The target is a bacterial transcriptional regulator, an HTH-type FeoC domain-containing protein.

Target sequence: MLIAILSLFKERKTISLSDLSIHFKTDANAMQSMLNKLIDKDLIEHINFNCEGCSSGCKGCSFVNDKDIYKLKQHPV

Starting antibody Fv, numbered sequentially along each chain: VH: QVQLQQSDAELVKPGASVKISCKASGYNFTSHSMHWVKQKPEQGLEWIGYINTYNGDTKYNEKFKGKATLTADKSSSTAYMQLNSLTSEDSAVYFCKMGSSLYWGQGTTLTVSS VL: DIVMTQSQKFMSTSLGNRVSVTCKASQNVDDEFAWFQQKPGQSPKTLIYSFYTRHSGVPDRFTGSGSGTDFTLTINNVQSEDLAEYFCQQDFSVPLTFGGGTKLEIK

Computed backbone of the complex, before any changes:
């Protein structure tokens, strides 16, 4: 299961918890547990969206509201 | 670069408690759990437990429940392990470890002697 | 608990040779394991972690292989600095468990 999740990240780069749960037909709690293992292994990372720091000059500030977003962690080749 | 700096060696008497620190630098302290490992001379390694440094949740090896207490301080990027009711069986080198298998601290030697 | 077994406690080799350190898990661990190197008087250093990933700064002469229950750390072109003890660890399930270690001696 973890290898399949990693393969999807290699394809899509960034994925939400919701999309992962749908893709793998797995409930959110079970999916979160697997993602936590991948984070602790330093293979993916959780993206913390916080637009509170946008200044008045923050044009085109687009952020993904209400989603837990994860991305593949880059490491040396 | 990632560094885990542990507190100095301890020489303590049986029945005492000790608190070993592990100060993290070179990464976001809350991004990975902190694990603790015991190594006795010429013996294997034993996993003690981990603390989720983001929310404080802990998981312990059953062998160390009641012996070890794991805490973390986000503001100082420091994890702690307290060992209670020390006996000679607790004499060992103790390591903190970033994540399940990424980086190790330098170790803290604990000697419990009467 | 998952038992990790390193059946050879001691191994001896010569400079430039290829050596293989083995580790067996008591059940399938889905390739969630690691190899550590520990030199005398030092803390362990991570060589290989989950899904055969080489850790940053580890020479490519160190490689991990295996499946499910049988794992191998291969050291090609053995160097004098490879004199160490090598441990495996599974991180598939708590409690995390370690192999008993394999001491590599270089003649």
């Amino acid at each position: 299961m973890l290898i399949a999740i990693l393969s999807l990240f290699k394809e899509r780069k960034t994925i939400s918890l919701s999309d992962l749960s749908i893709h793998f037909k797995t409930d959110a709690n079970a999916m979160q547990s697997m993602l936590n293992k991948l984070i602790d292994k330093d293979l993916i990372e959780h993206i913390n969206f916080n637009c509170e720091g946008c200044s008045s000059g923050c044009k085109g500030c687009s952020f993904v509201n209400d989603k837990d977003i994860y991305k593949l962690k880059q490491h040396p080749v | 670069q990632v560094q885990l700096q542990q507190s100095d060696a301890e020489l303590v008497k049986p029945g005492a408690s000790v608190k070993i620190s592990c100060k993290a630098s070179g990464y976001n302290f809350t991004s990975h759990s902190m694990h603790w490992v015991k190594q006795k001379p010429e013996q294997g390694l034993e996993w003690i437990g981990y603390i989720n440094t983001y929310n404080g949740d802990t998981k312990y090896n059953e062998k160390f429940k009641g012996k070890a207490t794991l805490t973390a301080d986000k503001s100082s990027s420091t994890a702690y392990m307290q060992l209670n009711s020390l006996t000679s069986e607790d004499s060992a080198v103790y390591f903190c470890k970033m994540g399940s298998s990424l980086y190790w601290g330098q170790g803290t030697t604990l000697t419990v002697s009467s | 608990d998952i038992v990790m077994t390193q059946s050879q406690k001691f191994m001896s080799t010569s400079l430039g040779n290829r050596v293989s350190v083995t580790c067996k898990a008591s059940q399938n661990v889905d390739d969630e394991f690691a190899w550590f190197q520990q030199k005398p008087g030092q803390s362990p250093k991570t060589l290989i972690y989950s899904f055969y990933t080489r850790h940053s700064g580890v020479p490519d002469r160190f490689t991990g292989s295996g499946s499910g229950t049988d794992f191998t750390l291969t050291i090609n072109n053995v160097q004098s600095e490879d004199l160490a003890e090598y441990f495996c660890q599974q991180d598939f399930s708590v409690p995390l468990t370690f192999g008993g270690g394999t001491k590599l001696e270089i003649k």

All structures and binding effects described here are computed by a model, not measured.

## Heavy Ser100Tyr and Leu102Asp, light Phe92Tyr

The first variant combines heavy Ser100Tyr and Leu102Asp with light Phe92Tyr, and ranks far worse than the starting design, the initial reference. In the reference, CDR-H3 Ser100 grazes target Asp40 and Lys41, Leu102 rests against target Asp42, and the backbone of CDR-L3 Phe92 hydrogen-bonds to target Lys37. The variant cannot be placed reliably. Crowding at 100 or repulsion between the new aspartate and Asp42 could be responsible.

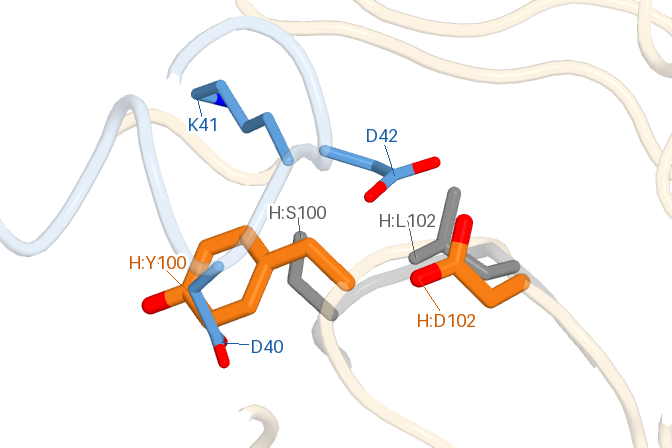
Heavy Ser100Tyr and Leu102Asp overlaid on the reference pose near target Asp40, Lys41 and Asp42, with old side chains gray, new ones orange and target residues blue. Throughout, dashed lines are the polar contacts of just the one model drawn; the text follows the consensus of the predictions, so the two can differ.

## Light Tyr49Arg

Light Tyr49Arg is superior by the score and becomes the reference. This framework tyrosine only brushes target Lys41 and Leu43, whereas arginine hydrogen-bonds to the Lys41 backbone. Its long, flexible side chain probably helps by bringing a donor within reach of the carbonyl.

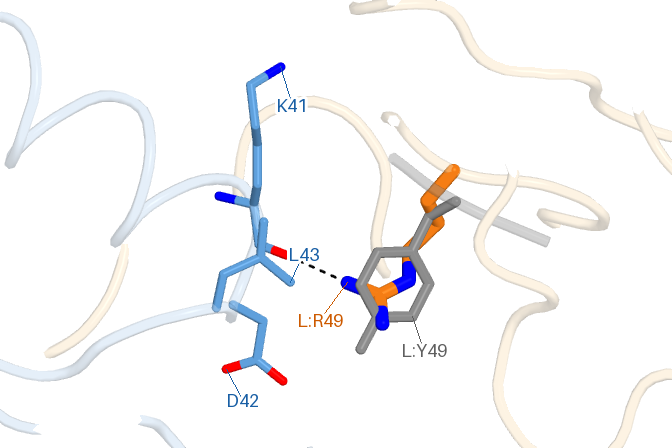
Light Tyr49Arg with target Lys41, Asp42 and Leu43.

## Heavy Ser33Pro, light Arg49His and Asp91Phe

Together, heavy Ser33Pro, light Arg49His and light Asp91Phe give a much poorer predicted binder, with no dependable pose. Each edit threatens a polar contact. CDR-H1 Ser33 bonds to target Asp40 through both backbone and side chain, and proline has neither amide hydrogen nor hydroxyl. Histidine is shorter than arginine, and phenylalanine cannot reproduce the salt bridge from CDR-L3 Asp91 to target Lys41.

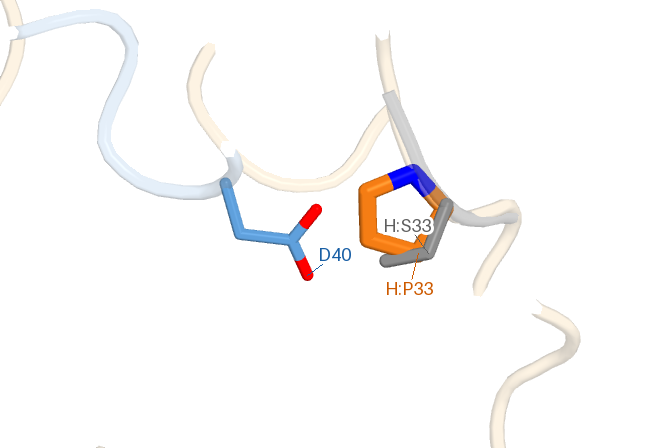
Heavy Ser33Pro superimposed on the reference pose beside target Asp40.

## Heavy Thr53Pro, light Arg49Tyr and Phe92Tyr

Heavy Thr53Pro with light Arg49Tyr and Phe92Tyr ranks worse. Neither residue at CDR-H2 position 53 engages the target consistently, and Tyr92 retains the backbone bond to target Lys37. The restored Tyr49 loses the bond to target Lys41, the likeliest cause given arginine's earlier advantage. Heavy Ser100 also exchanges its bond with the target Asp40 main chain for another backbone bond to that residue.

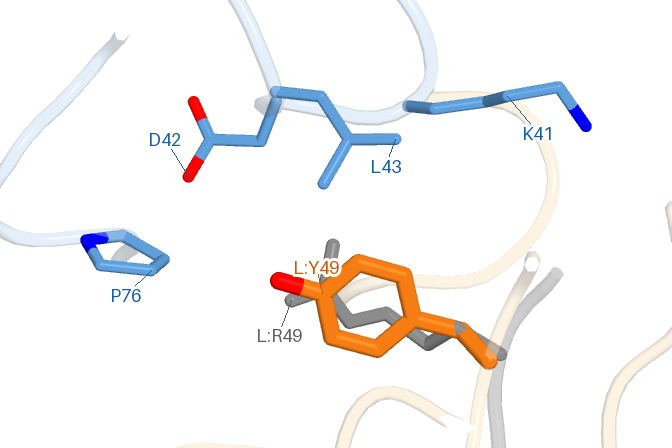
Light Arg49Tyr with target Lys41, Asp42, Leu43 and Pro76.

## Light Glu32Asp

Light Glu32Asp is expected to hurt binding severely. CDR-L1 Glu32 forms salt bridges with target Lys37 and Lys41 and lies against Leu2, but the aspartate variant has no well-defined placement. Because the charge is conserved, reach appears to matter: a side chain one methylene shorter may be unable to span both lysines.

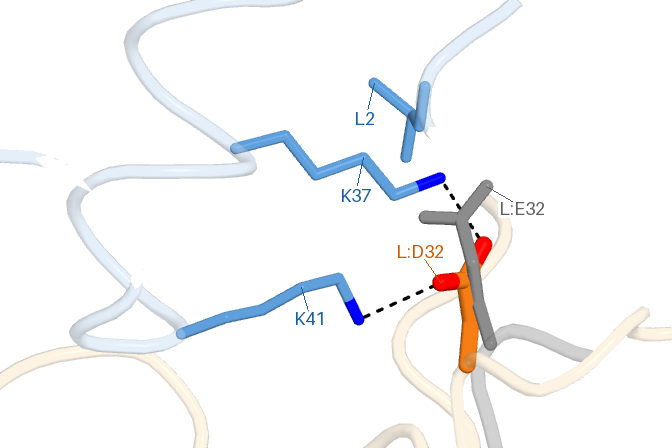
Light Glu32Asp with target Leu2, Lys37 and Lys41.

## Heavy Leu102Phe, light Ser56Tyr

The pairing of heavy Leu102Phe and light Ser56Tyr is greatly inferior by the score. Leu102 normally contacts target Asp42, while CDR-L2 Ser56 just skims Val77. Either ring might crowd the interface, although the variant's pose is too uncertain to show this.

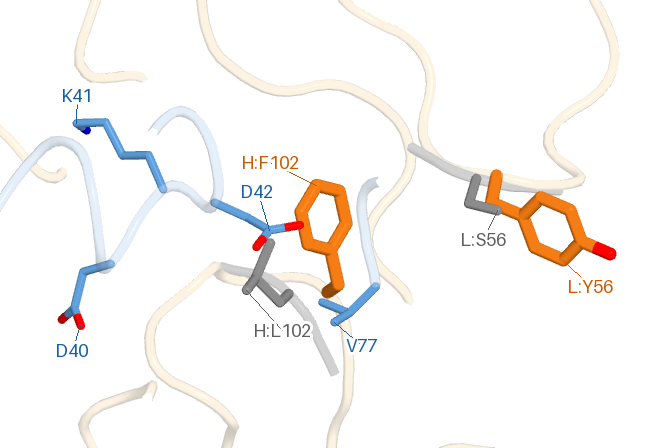
Light Ser56Tyr and heavy Leu102Phe overlaid on the reference pose near target Asp40, Lys41, Asp42 and Val77.

## Heavy Ser100Asn

With heavy Ser100Asn alone, the design ranks far worse and its pose becomes unreliable. In the reference, Ser100 shares a main-chain hydrogen bond with target Asp40. Such a bond demands close approach, which a larger side chain may obstruct even when it is polar. The earlier tyrosine result fits this reading.

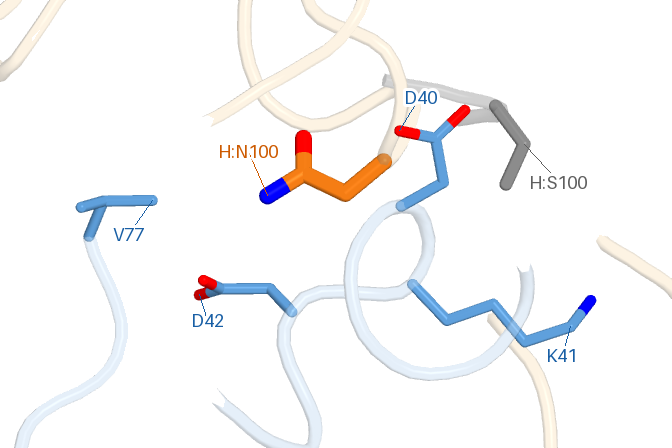
Heavy Ser100Asn placed on the reference pose with target Asp40, Lys41, Asp42 and Val77.

## Heavy Ser31Thr and Gly99Pro, light Ser56Phe

Heavy Ser31Thr and Gly99Pro, combined with light Ser56Phe, produce a far poorer predicted binder that cannot be positioned with confidence. The original residues make only marginal contact, with target Ile39, Asp40 and Val77 respectively, so lost contacts explain little. Replacing flexible glycine with proline could distort CDR-H3 next to Ser100.

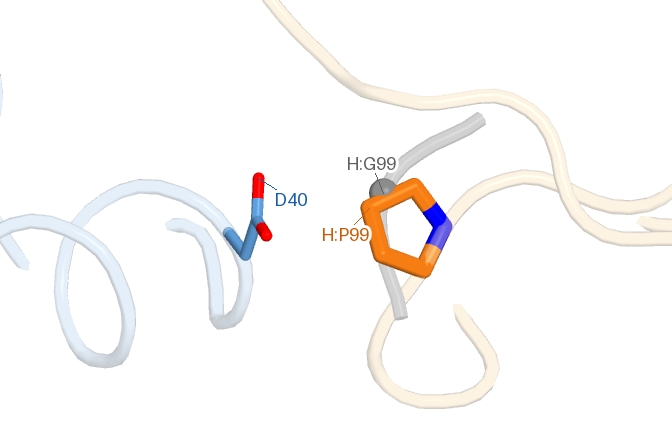
Heavy Gly99Pro beside target Asp40.

## Heavy Ser33Arg and Leu102Val, light Phe51Thr

A variant carrying heavy Ser33Arg, heavy Leu102Val and light Phe51Thr ranks much worse, without a trustworthy pose. CDR-L2 Phe51 covers a hydrophobic patch of target Leu2, Ile3, Leu6 and Leu43, which a small, polar threonine is ill suited to bury. Arginine may be too bulky beside target Asp40 despite its complementary charge, and valine may fall short of Asp42. These effects cannot be separated.

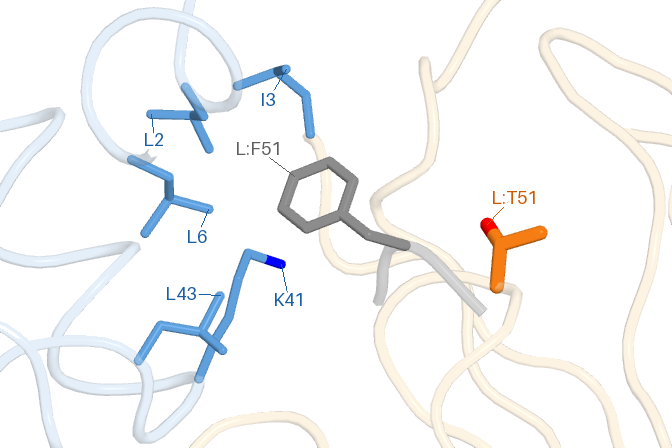
Light Phe51Thr overlaid on the reference pose with target Leu2, Ile3, Leu6, Lys41 and Leu43.

## Light Ser50Asp, Asp91Tyr and Phe92Tyr

Light Ser50Asp, Asp91Tyr and Phe92Tyr are jointly expected to hurt binding greatly. In the reference, CDR-L2 Ser50 hydrogen-bonds to target Lys41, Asp91 pairs with its charge, and Phe92 bonds to Lys37. No clear pose emerges for the variant. An acid at 50 evidently does not rescue this combination, perhaps because the lysine needs its partner in a particular place.

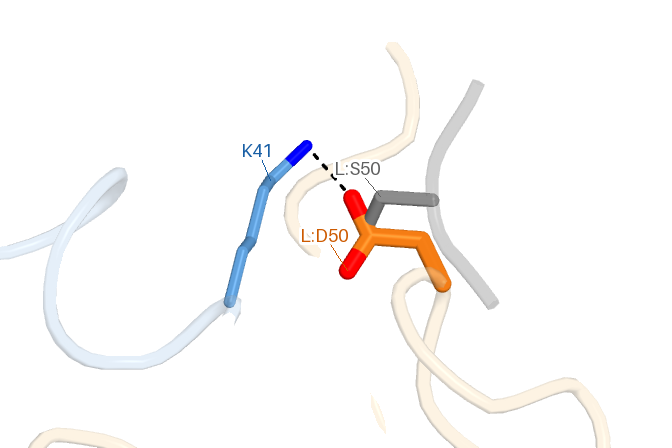
Light Ser50Asp beside target Lys41.

## Light Arg49Pro

By the score, light Arg49Pro is inferior. Proline loses the bond to the target Lys41 backbone and makes no lasting contact. Light Phe51 gains contact with Lys41, but light Ser50 loses its bond to it, and heavy His35 and Ser100 lose bonds to target Asp40. The disturbance thus seems to spread across both chains.

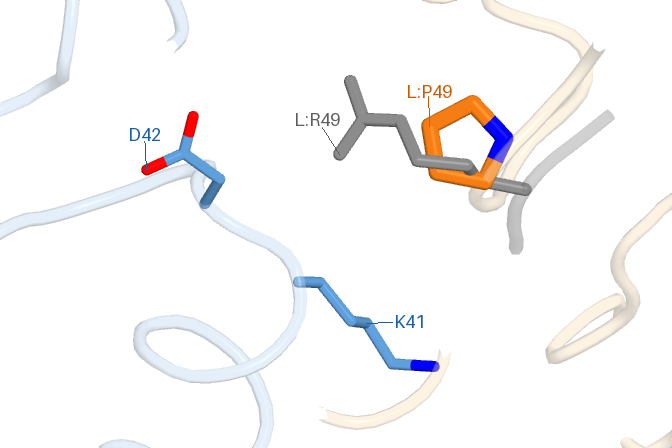
Light Arg49Pro with target Lys41 and Asp42.

## Heavy Gly99Ala, light Arg49Leu

Heavy Gly99Ala plus light Arg49Leu ranks far worse. Alanine makes fuller contact with target Asp40, while leucine, which has no side-chain donor, merely brushes Lys41. Heavy His32 loses its bond to target Asp42, and heavy His35 and Ser100 lose bonds to Asp40. The added packing apparently cannot offset these polar losses, which either edit might cause.

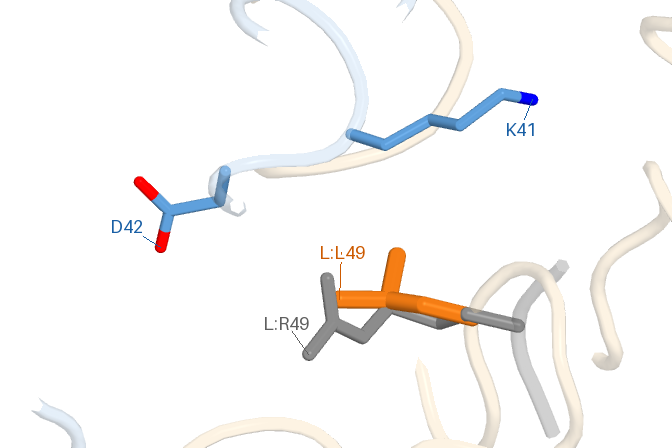
Light Arg49Leu with target Lys41 and Asp42.

## Light Asp91Ser

Light Asp91Ser yields a much poorer predicted binder whose placement is uncertain. Serine can accept a hydrogen bond but cannot form the salt bridge to target Lys41. This single edit suggests that the carboxylate itself matters, consistent with the phenylalanine and tyrosine variants at 91.

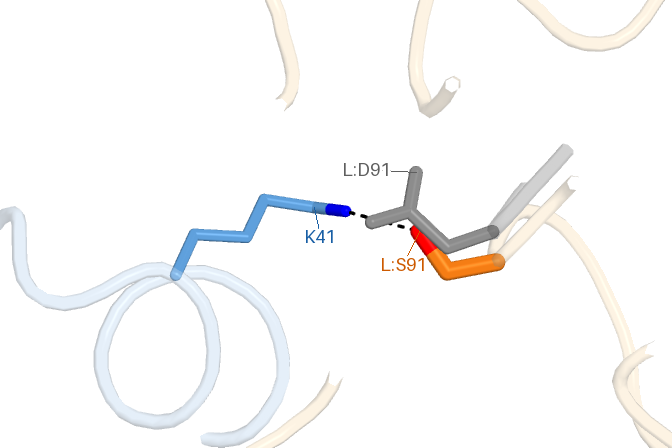
Light Asp91Ser beside target Lys41.

## Heavy Asn52Trp and Met98Leu

Heavy Asn52Trp with heavy Met98Leu is expected to help binding, and both edits enter the reference. CDR-H2 Asn52 has no persistent target contact, whereas tryptophan lies across target Asn36, Ile39 and Asp40. Leu98 touches target Val77 less than methionine does, while heavy His32 gains contact there. The broad indole covering the helix surface is the more plausible source of the gain, though it is not tested alone.

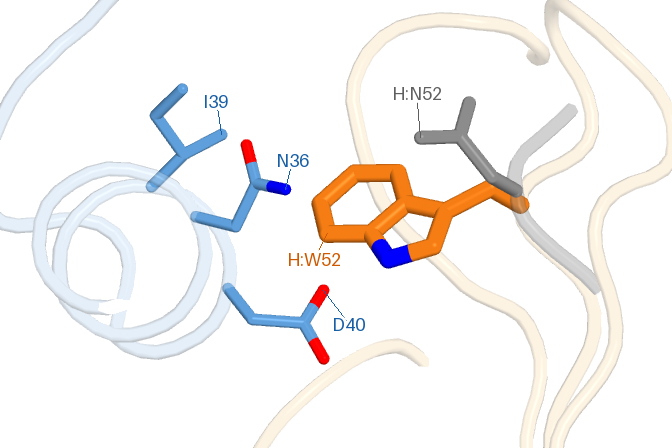
Heavy Asn52Trp with target Asn36, Ile39 and Asp40.

## Heavy Leu102Val, light Asp91Tyr

Combining heavy Leu102Val and light Asp91Tyr leaves the variant far inferior by the score, with an unresolved pose. Removal of the salt bridge to target Lys41 could suffice, judging from Asp91Ser. The effect of shortening the side chain against target Asp42 therefore remains unknown.

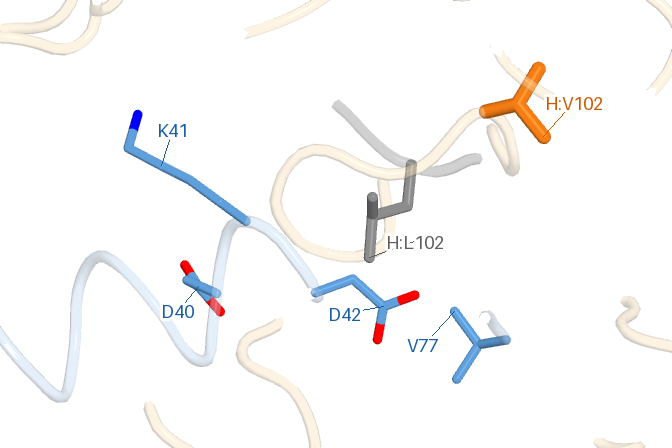
Heavy Leu102Val superimposed on the reference pose with target Asp40, Lys41, Asp42 and Val77.

## Heavy His32Tyr and Ser33Ala, light Leu96Tyr

The variant with heavy His32Tyr, heavy Ser33Ala and light Leu96Tyr ranks better, and all three edits are retained. In CDR-H1, Tyr32 gives up histidine's bond to the target Ile39 backbone and its packing against Asp40. It instead lies against Ile39, Asp42 and Val77, keeps a hydrogen bond to Asp42 and adds one to Lys73. Ala33 preserves the backbone bond to target Asp40, so the serine hydroxyl seems dispensable here. Heavy Ser100 gains bonds to Asp40, and heavy Tyr27 now meets Val77. CDR-L3 position 96 has no stable target contact before or after. The longer reach of Tyr32 may contribute, but no edit is isolated.

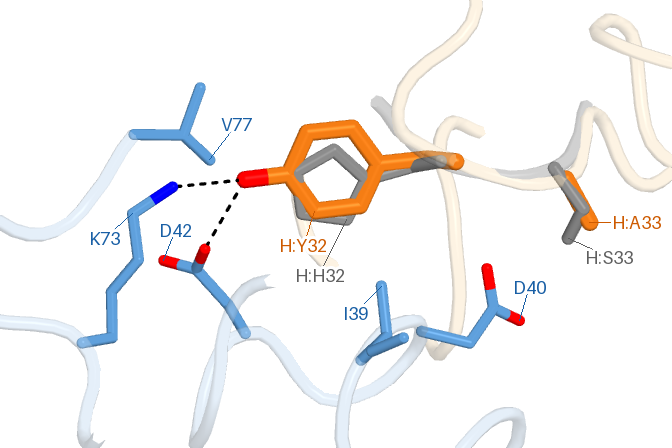
Heavy His32Tyr and Ser33Ala with target Ile39, Asp40, Asp42, Lys73 and Val77.

This variant is the best overall, carrying heavy His32Tyr, Ser33Ala, Asn52Trp and Met98Leu and light Tyr49Arg and Leu96Tyr. It is a far better predicted binder than the starting design, with an interface modelled at moderate confidence.

Final sequence: VH: QVQLQQSDAELVKPGASVKISCKASGYNFTSYAMHWVKQKPEQGLEWIGYIWTYNGDTKYNEKFKGKATLTADKSSSTAYMQLNSLTSEDSAVYFCKLGSSLYWGQGTTLTVSS VL: DIVMTQSQKFMSTSLGNRVSVTCKASQNVDDEFAWFQQKPGQSPKTLIRSFYTRHSGVPDRFTGSGSGTDFTLTINNVQSEDLAEYFCQQDFSVPYTFGGGTKLEIK

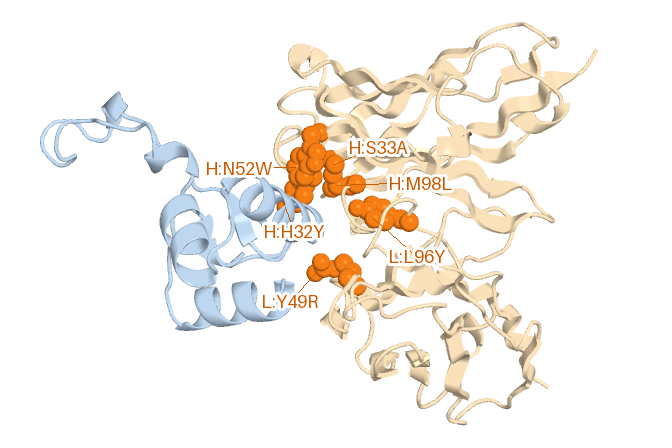
The final complex, with the target pale blue, the binder pale orange and side chains that differ from the start shown as orange spheres.

The predictions favor a binder organized around target Asp40 and Lys41. On the light chain, Lys41 calls for the carboxylates of Asp91 and Glu32, the latter long enough to reach target Lys37 too, with Ser50 alongside and Arg49 bonding to the target backbone. On the heavy chain, Asp40 is held by His35 and by small residues at 33 and 100 whose backbones can approach closely.

Around this polar center, the favored design uses aromatic side chains: light Phe51 on the hydrophobic patch, heavy Trp52 on the helix, and heavy Tyr32 toward target Asp42, Lys73 and Val77. The clearest changes to avoid are shortening light Glu32, neutralizing light Asp91, replacing light Arg49 and enlarging heavy Ser100. Proline at heavy 33 or 99, replacement of heavy Leu102 and aromatics at light 56 also warrant caution, although these appear only in combination with other edits.